The target is an arylesterase from unclassified Alcaligenaceae.

Target sequence: MRWGKSIALLLGFALLLGGRAGHAAHDGPGPGQSAAVVRILVLGDSLSAEYGLPRGSGWVALMTQRLAQREQAYQIRNASISGDTTISGLQRLPAILQEFDADIMVLQLGANDGLRGLPVPDMKNNLQKMVELGQNHGARVLLVGQHIPPNYGQRYTQSFHNVYAELAGQTGSALVPFMLEGIATDAALFQADGLHPTEQAQPHIADTIWEYLEPMLPDAPQHAP

Starting binder: MDEDEYGLYYAFKNLFKKAGIKDPEKTKAKHPEPFKDDDELYYKVLFEDEDTGEEKEVTFPAL

Predicted starting complex, target first:
């Protein structure tokens, strides 16, 4: 026993006069259970980069605050860039993974591909490669799904949205089905550009993401309420 | 179709109105074109009325 301070040793061994050694029967938290930092990478576009928002008011910052309340230590890297397409994210990701040893990667890209009318098969291929890069690096992946306006063409927009569930199934990734669930129909939650969510929307986005992220954490509750 | 599956369509309503698009559900997006203005990326998209062929341009920042 490295520490002879266990009360059970005192009670069970009136000889705790020199209990300097720990035994495997004392299952106090090991350094590896509470000392390891869990690293979360967020790779997204302006929806994750705080476009038009006060610094520190975006959903990633709100998630960071929630994670800071837990006993497990977390480090969050927000590598999101406004305007990024899936090919832009794919080109950046290898260098990011070399610099940041992510345990979880939140992948929130594809909307710019859709809004530009880019080919859905190319978007899917780029997302798949990013998922595989993250997984090969040892990260678990959370895909963040999106919808685009149906007047881009119903076949196109359905095929666009379906990519996320198809990839989650093919790669074993977790999935947020739609980042803007429950708020997309509320114009008051969007900035004057009619595209970017307001500061008031950020807690809702954080809640949507948290529902799928929290179960992936090593200290997730067994029975989340 | 569920209203959430419309995605950003409802958020775009202000942009459609400013562009003079009365029935956005009857329009089709055409020729999405990226451009930069003062180092910010924008999209310029033509929305064609599928009944009349009239085209209206909508400009918005990239995501």

All structures and outcomes here come from computational predictions of the binding interface, and none was measured in the lab.

## Step 1: L8F/K28D

The starting binder was the first template. L8F/K28D changed a loop leucine resting on target L180, F190 and L195, and a strand lysine lying against target G153. Predicted binding was sharply reduced. F8 kept target L180 but moved toward Q146 through P149, while D28 left G153 and only grazed N151. Either the bulkier ring or the short, acidic aspartate could have been responsible.

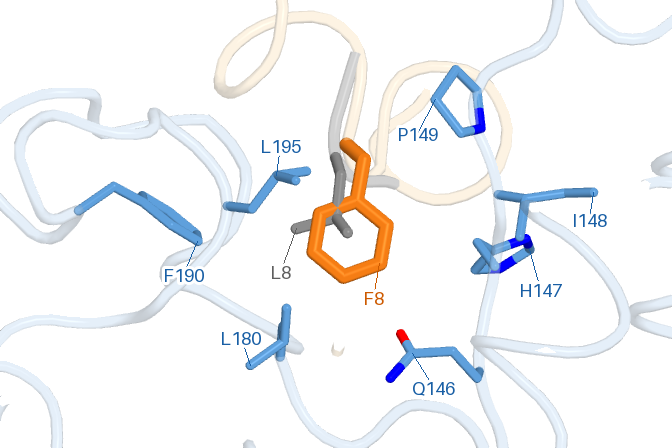
L8F near target Q146 through P149, L180, F190 and L195, with the old side chain gray, the new one orange and target residues blue. Only one of the repeated predictions is pictured each time, with dashes for its possible hydrogen bonds; the description keeps to bonds found in a majority of the models.

## Step 2: L8T/P24L/K28T

L8T/P24L/K28T revisited both positions and replaced a loop proline that brushed target N151. This design was predicted to bind worse. L24 settled against target P150 and N151, but T8 traded its hydrophobic partners for H147, and T28 lost G153. Threonine may have been too short at either site.

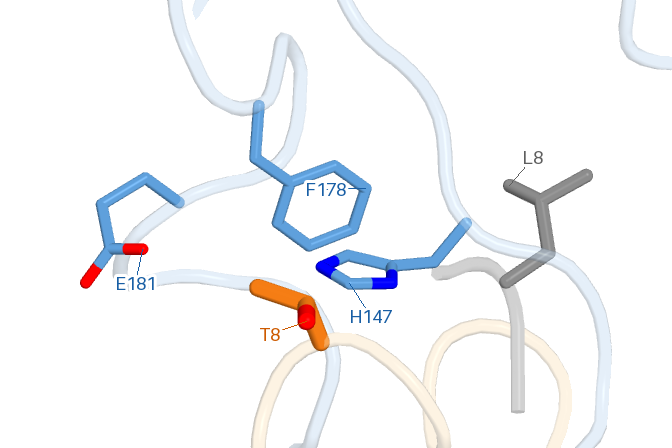
L8T near target H147, F178 and E181, with the old binder overlaid on the new pose.

## Step 3: E5H/L8F/Y9M

E5H/L8F/Y9M altered the binder's N-terminal loop, where E5 touched target H147, L8 sat on its hydrophobic patch, and Y9 covered target P149 and P150. Predicted binding was essentially unchanged, and the template stayed. H5 lost steady contact, F8 shifted as before, and M9 held both prolines while adding target N151. Since L8F was tolerated here, K28D looks the likelier problem in step 1, although neither was tested alone.

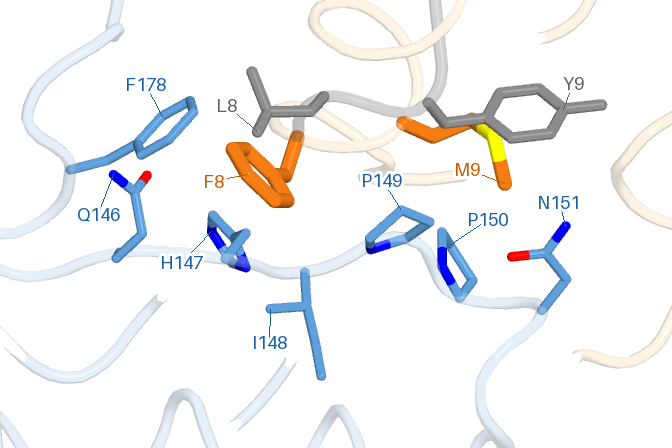
L8F and Y9M beside target Q146 through N151 and F178.

## Step 4: G7E/Y9F/K28R

Before G7E/Y9F/K28R, the loop glycine skimmed target H147, F178 and A184, the tyrosine lay on P149 and P150, and the lysine met G153. Predicted binding improved, and this became the template.

F9 sat against target P150 and N151, R28 kept target G153, and E7 only grazed target T185. Binder D4 also moved away from the like charge of target E181. Less repulsion may have contributed, as may a less polar ring on proline, but no single mutation can take the credit.

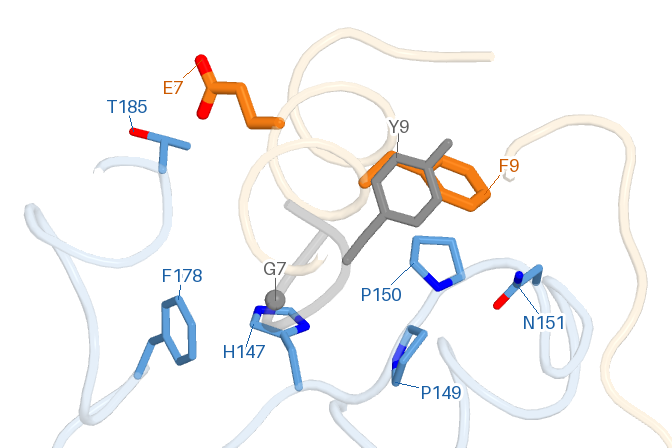
Y9F and G7E with target H147, P149, P150, N151, F178 and T185.

## Step 5: N14D/P24K/P34N

N14D/P24K/P34N replaced a helix asparagine hydrogen-bonded to the backbone of target A187, a proline whose backbone now bonded to target N151, and a strand proline brushing target R116. The mutations were expected to hurt badly. None of the new residues held a steady contact, and the binder shifted on the target. Lost hydrogen bonds and the removal of backbone-stiffening prolines are both plausible causes.

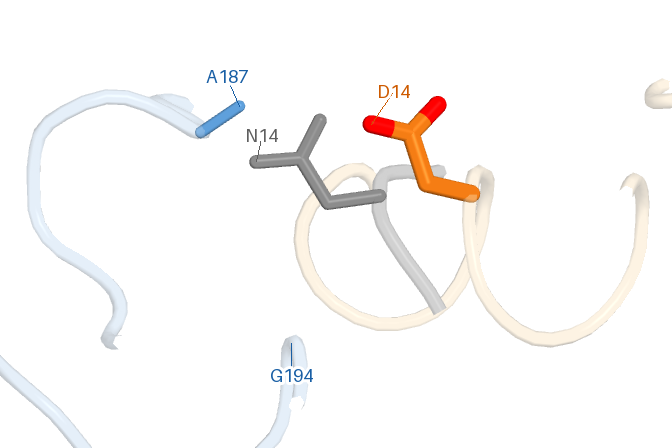
N14D beside target A187 and G194.

## Step 6: A29I/P34A/F60Y

A29I/P34A/F60Y changed three strand positions. A29 paired backbones with target N151 and touched Y152, P34 skimmed target R116, and F60 rested on target L115 and L195. Predicted binding fell steeply.

I29 kept the backbone bond and A34 leaned on target R116, while Y60 left target L115 and hydrogen-bonded to Y152. Binder T27 and F47 both lost their hold on target N151. Added bulk may have crowded this region, or the hydroxyl may have drawn the ring off its leucine patch.

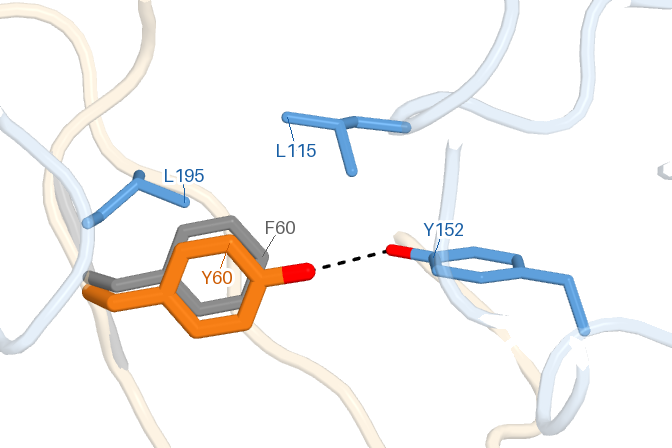
F60Y among target L115, Y152 and L195.

## Step 7: Y6F/F16L

Y6F/F16L swapped a loop tyrosine with no steady contact and a helix phenylalanine lying on target P149 and N151. The pair was predicted to bind better and was carried forward as the template.

F6 now covered target P150 and N151, L16 only grazed that asparagine, and binder F9 gained target H147 and I148. Shrinking residue 16 may have made room for the loop's rings, whose flat, nonpolar faces suit a proline-rich surface.

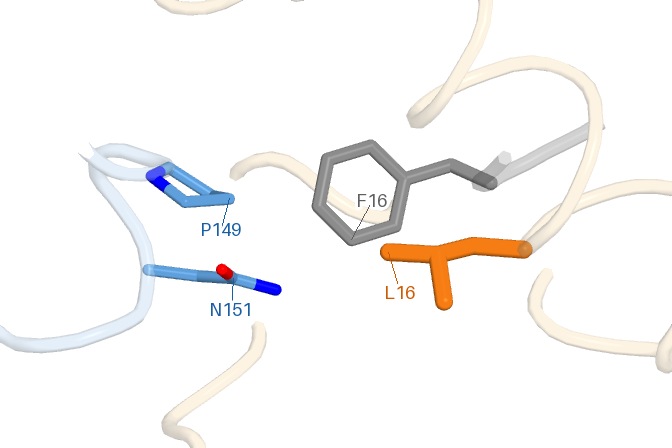
F16L next to target P149 and N151.

## Step 8: L8H/L63Q

L8H/L63Q made two leucines polar. L8 touched target H147, F178 and A184. The C-terminal L63 nestled among target L47, L115, L195 and H196, its backbone bonded to S46, G83 and N112. Predicted binding hardly moved, so the template was kept.

H8 hydrogen-bonded to target H147. Q63 preserved the backbone bonds and much of the packing, and bonded to the backbone of target L195. New polar contacts may have offset the lost hydrophobic surface.

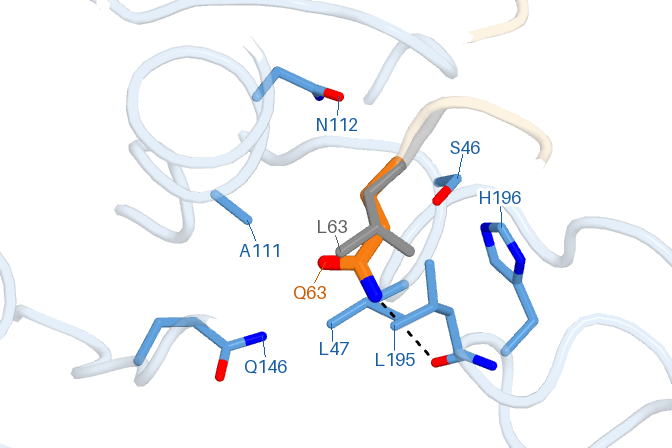
L63Q surrounded by target S46, L47, A111, N112, L195 and H196.

## Step 9: L16Y/K56E

L16Y/K56E changed the helix leucine grazing target N151 and a strand lysine with no steady contact. The result was predicted to bind far worse. Y16 hydrogen-bonded to target N151, but binder F6 lost that residue and P150, suggesting that the rings competed for space. E56 stayed off the target, so contacts do not reveal what the charge reversal did.

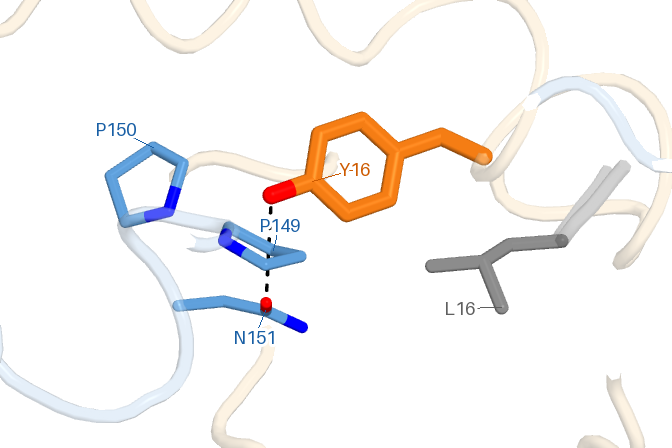
L16Y alongside target P149, P150 and N151.

## Step 10: E7Y/E40F

E7Y/E40F replaced two glutamates: E7 skimmed target A184 and T185, and E40, on a strand, touched and hydrogen-bonded to target Y51. Predicted binding was about the same, and neither mutation was kept. Y7 remained peripheral, and F40 lay against target Y51. Aromatic packing perhaps made up for the missing hydrogen bond.

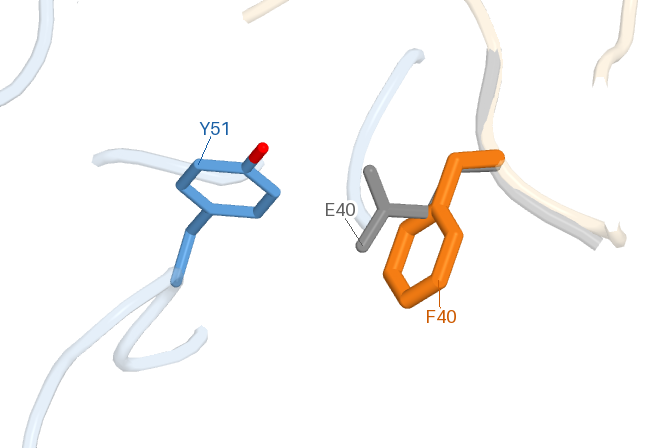
E40F beside target Y51.

## Step 11: F60N/P61H

F60N/P61H altered the binder's last strand, where F60 covered target L115 and L195 and P61 met target Y51 and D193. Predicted binding was greatly reduced. H61 kept its partners and added a hydrogen bond to target Y51, but N60 lost both leucines. As in step 6, a more polar residue 60 gave up hydrophobic contact, a likely part of the cost.

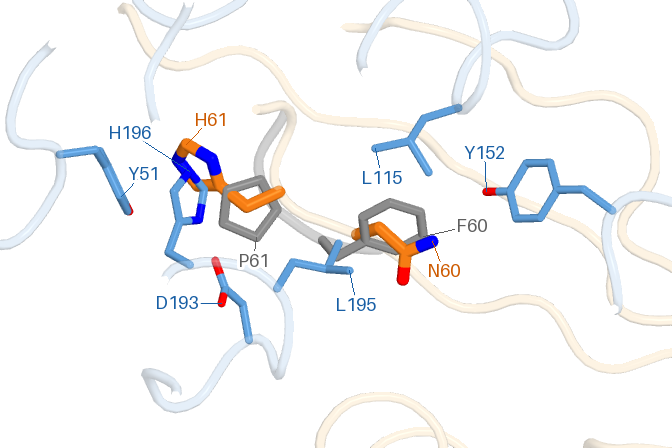
P61H and F60N with target Y51, L115, Y152, D193, L195 and H196.

## Step 12: T27L/P32N/P34Q

T27L/P32N/P34Q removed a strand threonine hydrogen-bonded to target N151, a loop proline on target L115 and R116, and the proline brushing R116. Together they were expected to hurt substantially. L27 could bond to target N151 only through its backbone. N32 and Q34 both met target R116, but neither touched L115. Poorer packing and a more flexible backbone may each have mattered.

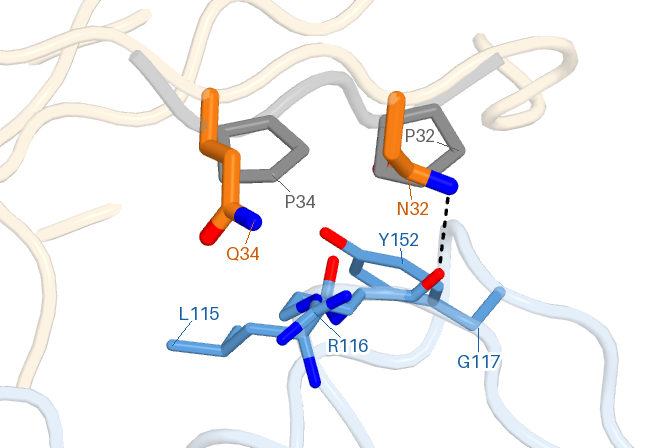
P32N and P34Q near target L115, R116, G117 and Y152.

## Step 13: Y43N/L63T

Y43N/L63T shortened the terminal leucine and a strand tyrosine that hydrogen-bonded to target N112 while lying across N112, L115 and R116. This variant was predicted to bind much worse.

N43 bonded to target R116, and T63 to target D45 and N112. However, both lost target L115, and T63 also gave up target L195, H196 and the backbone bond to G83. The new hydrogen bonds apparently could not replace the surface covered by larger side chains.

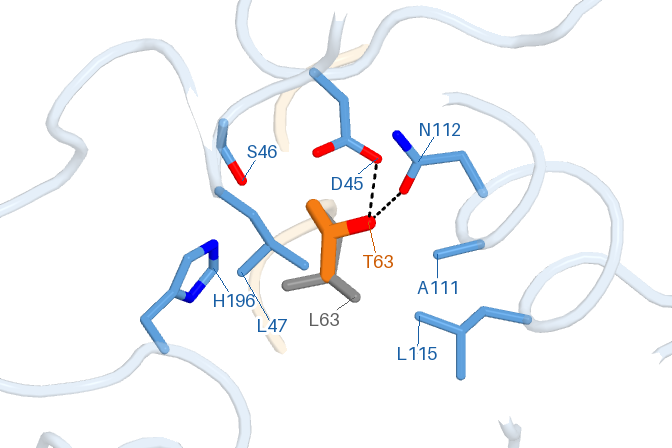
L63T among target D45, S46, L47, N112, L115 and H196.

## Step 14: F6W/N14F/I21V

F6W/N14F/I21V changed the ring on target P150 and N151, an asparagine now only skimming target A187, and a loop isoleucine without steady contact. Predicted binding was effectively unchanged, leaving the template in place. W6 kept the same partners, while F14 and V21 made no lasting contact. The larger ring seems simply to have done the same job.

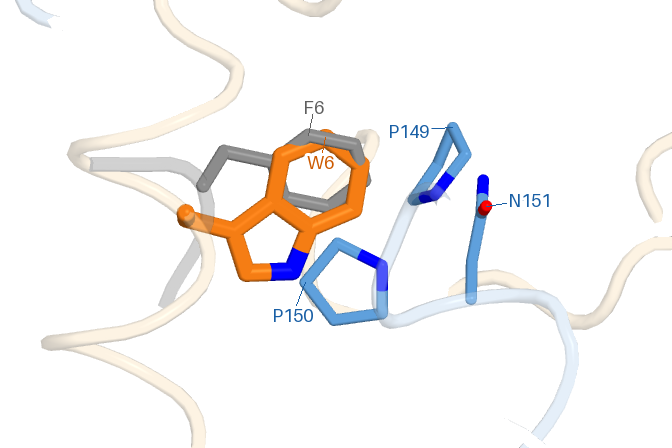
F6W beside target P149, P150 and N151.

## Step 15: E7G/F9N/P32V

E7G/F9N/P32V replaced the peripheral glutamate, the ring set among target H147, I148, P149 and L195, and the proline on target L115 and R116. Predicted binding was reduced. N9 turned toward target F190 and the G194 backbone, G7 grazed target H147, and V32 lost target L115. Binder F6 also came off target P150 and N151, so F9 may have been helping to position the whole loop.

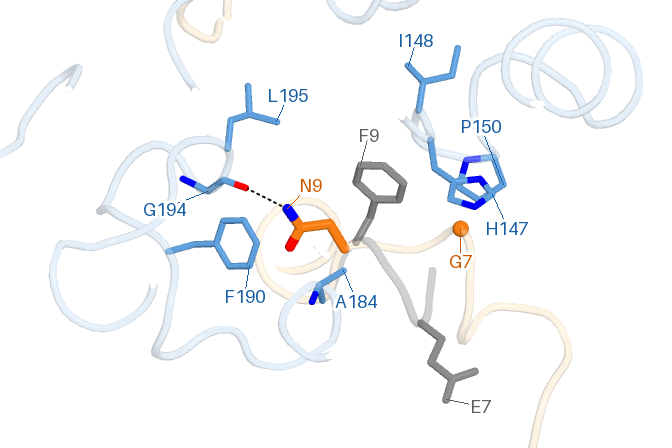
F9N and E7G with target H147, I148, A184, F190, G194 and L195.

## Step 16: F9M/Y43R/F47M

F9M/Y43R/F47M removed three aromatics: F9 from target H147 through P149 and L195, Y43 from target N112, L115 and R116, and the strand residue F47 from target N151. Predicted binding dropped sharply. The binder could not be placed reliably on the target, so its new contacts are unknown. Losing these rings together may have undermined the interface or the binder's own fold.

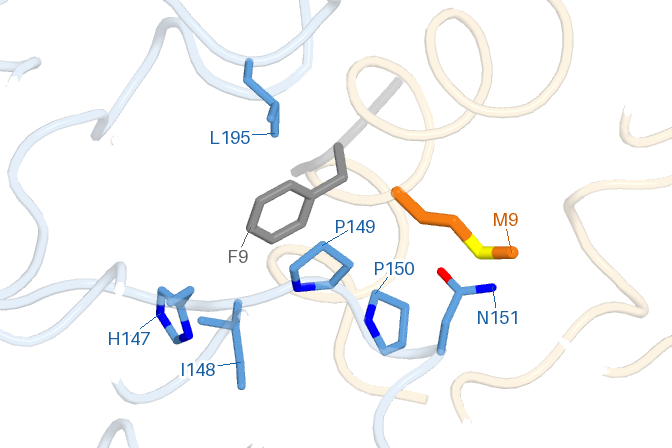
F9M near target H147 through N151 and L195.

## What this target wants

The best design came from step 7 and carried Y6F/G7E/Y9F/F16L/K28R. It was predicted to bind far better than the start, with a confidently modelled interface.

Final binder: MDEDEFELFYAFKNLLKKAGIKDPEKTRAKHPEPFKDDDELYYKVLFEDEDTGEEKEVTFPAL

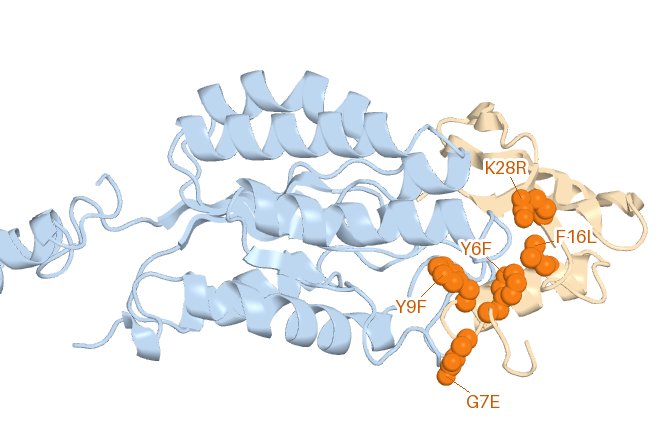
The final complex, with the target pale blue, the binder pale orange and side chains that differ from the start as orange spheres.

The predictions favor nonpolar rings at binder positions 6 and 9, covering target H147 through N151, with a modest side chain such as leucine at 16. Nearby, they favor keeping the hydrogen bonds from binder T27 and the A29 backbone to target N151, plus a long, basic residue at 28 against target G153.

Around target L115, the favored binder residues are P32, Y43, F60 and L63, with the last anchored through its backbone to target S46, G83 and N112. Glutamine was tolerated at 63, and binder positions 7, 8 and 40 also allowed some variety.

Because mutations came in groups, these preferences are inferences. The predictions argue against short polar residues at binder positions 9, 28, 43, 60 and 63, tyrosine at 16 or 60, and removing the prolines at 24, 32, 34 and 61. Above all, they favor preserving hydrophobic coverage over trading it for a new hydrogen bond.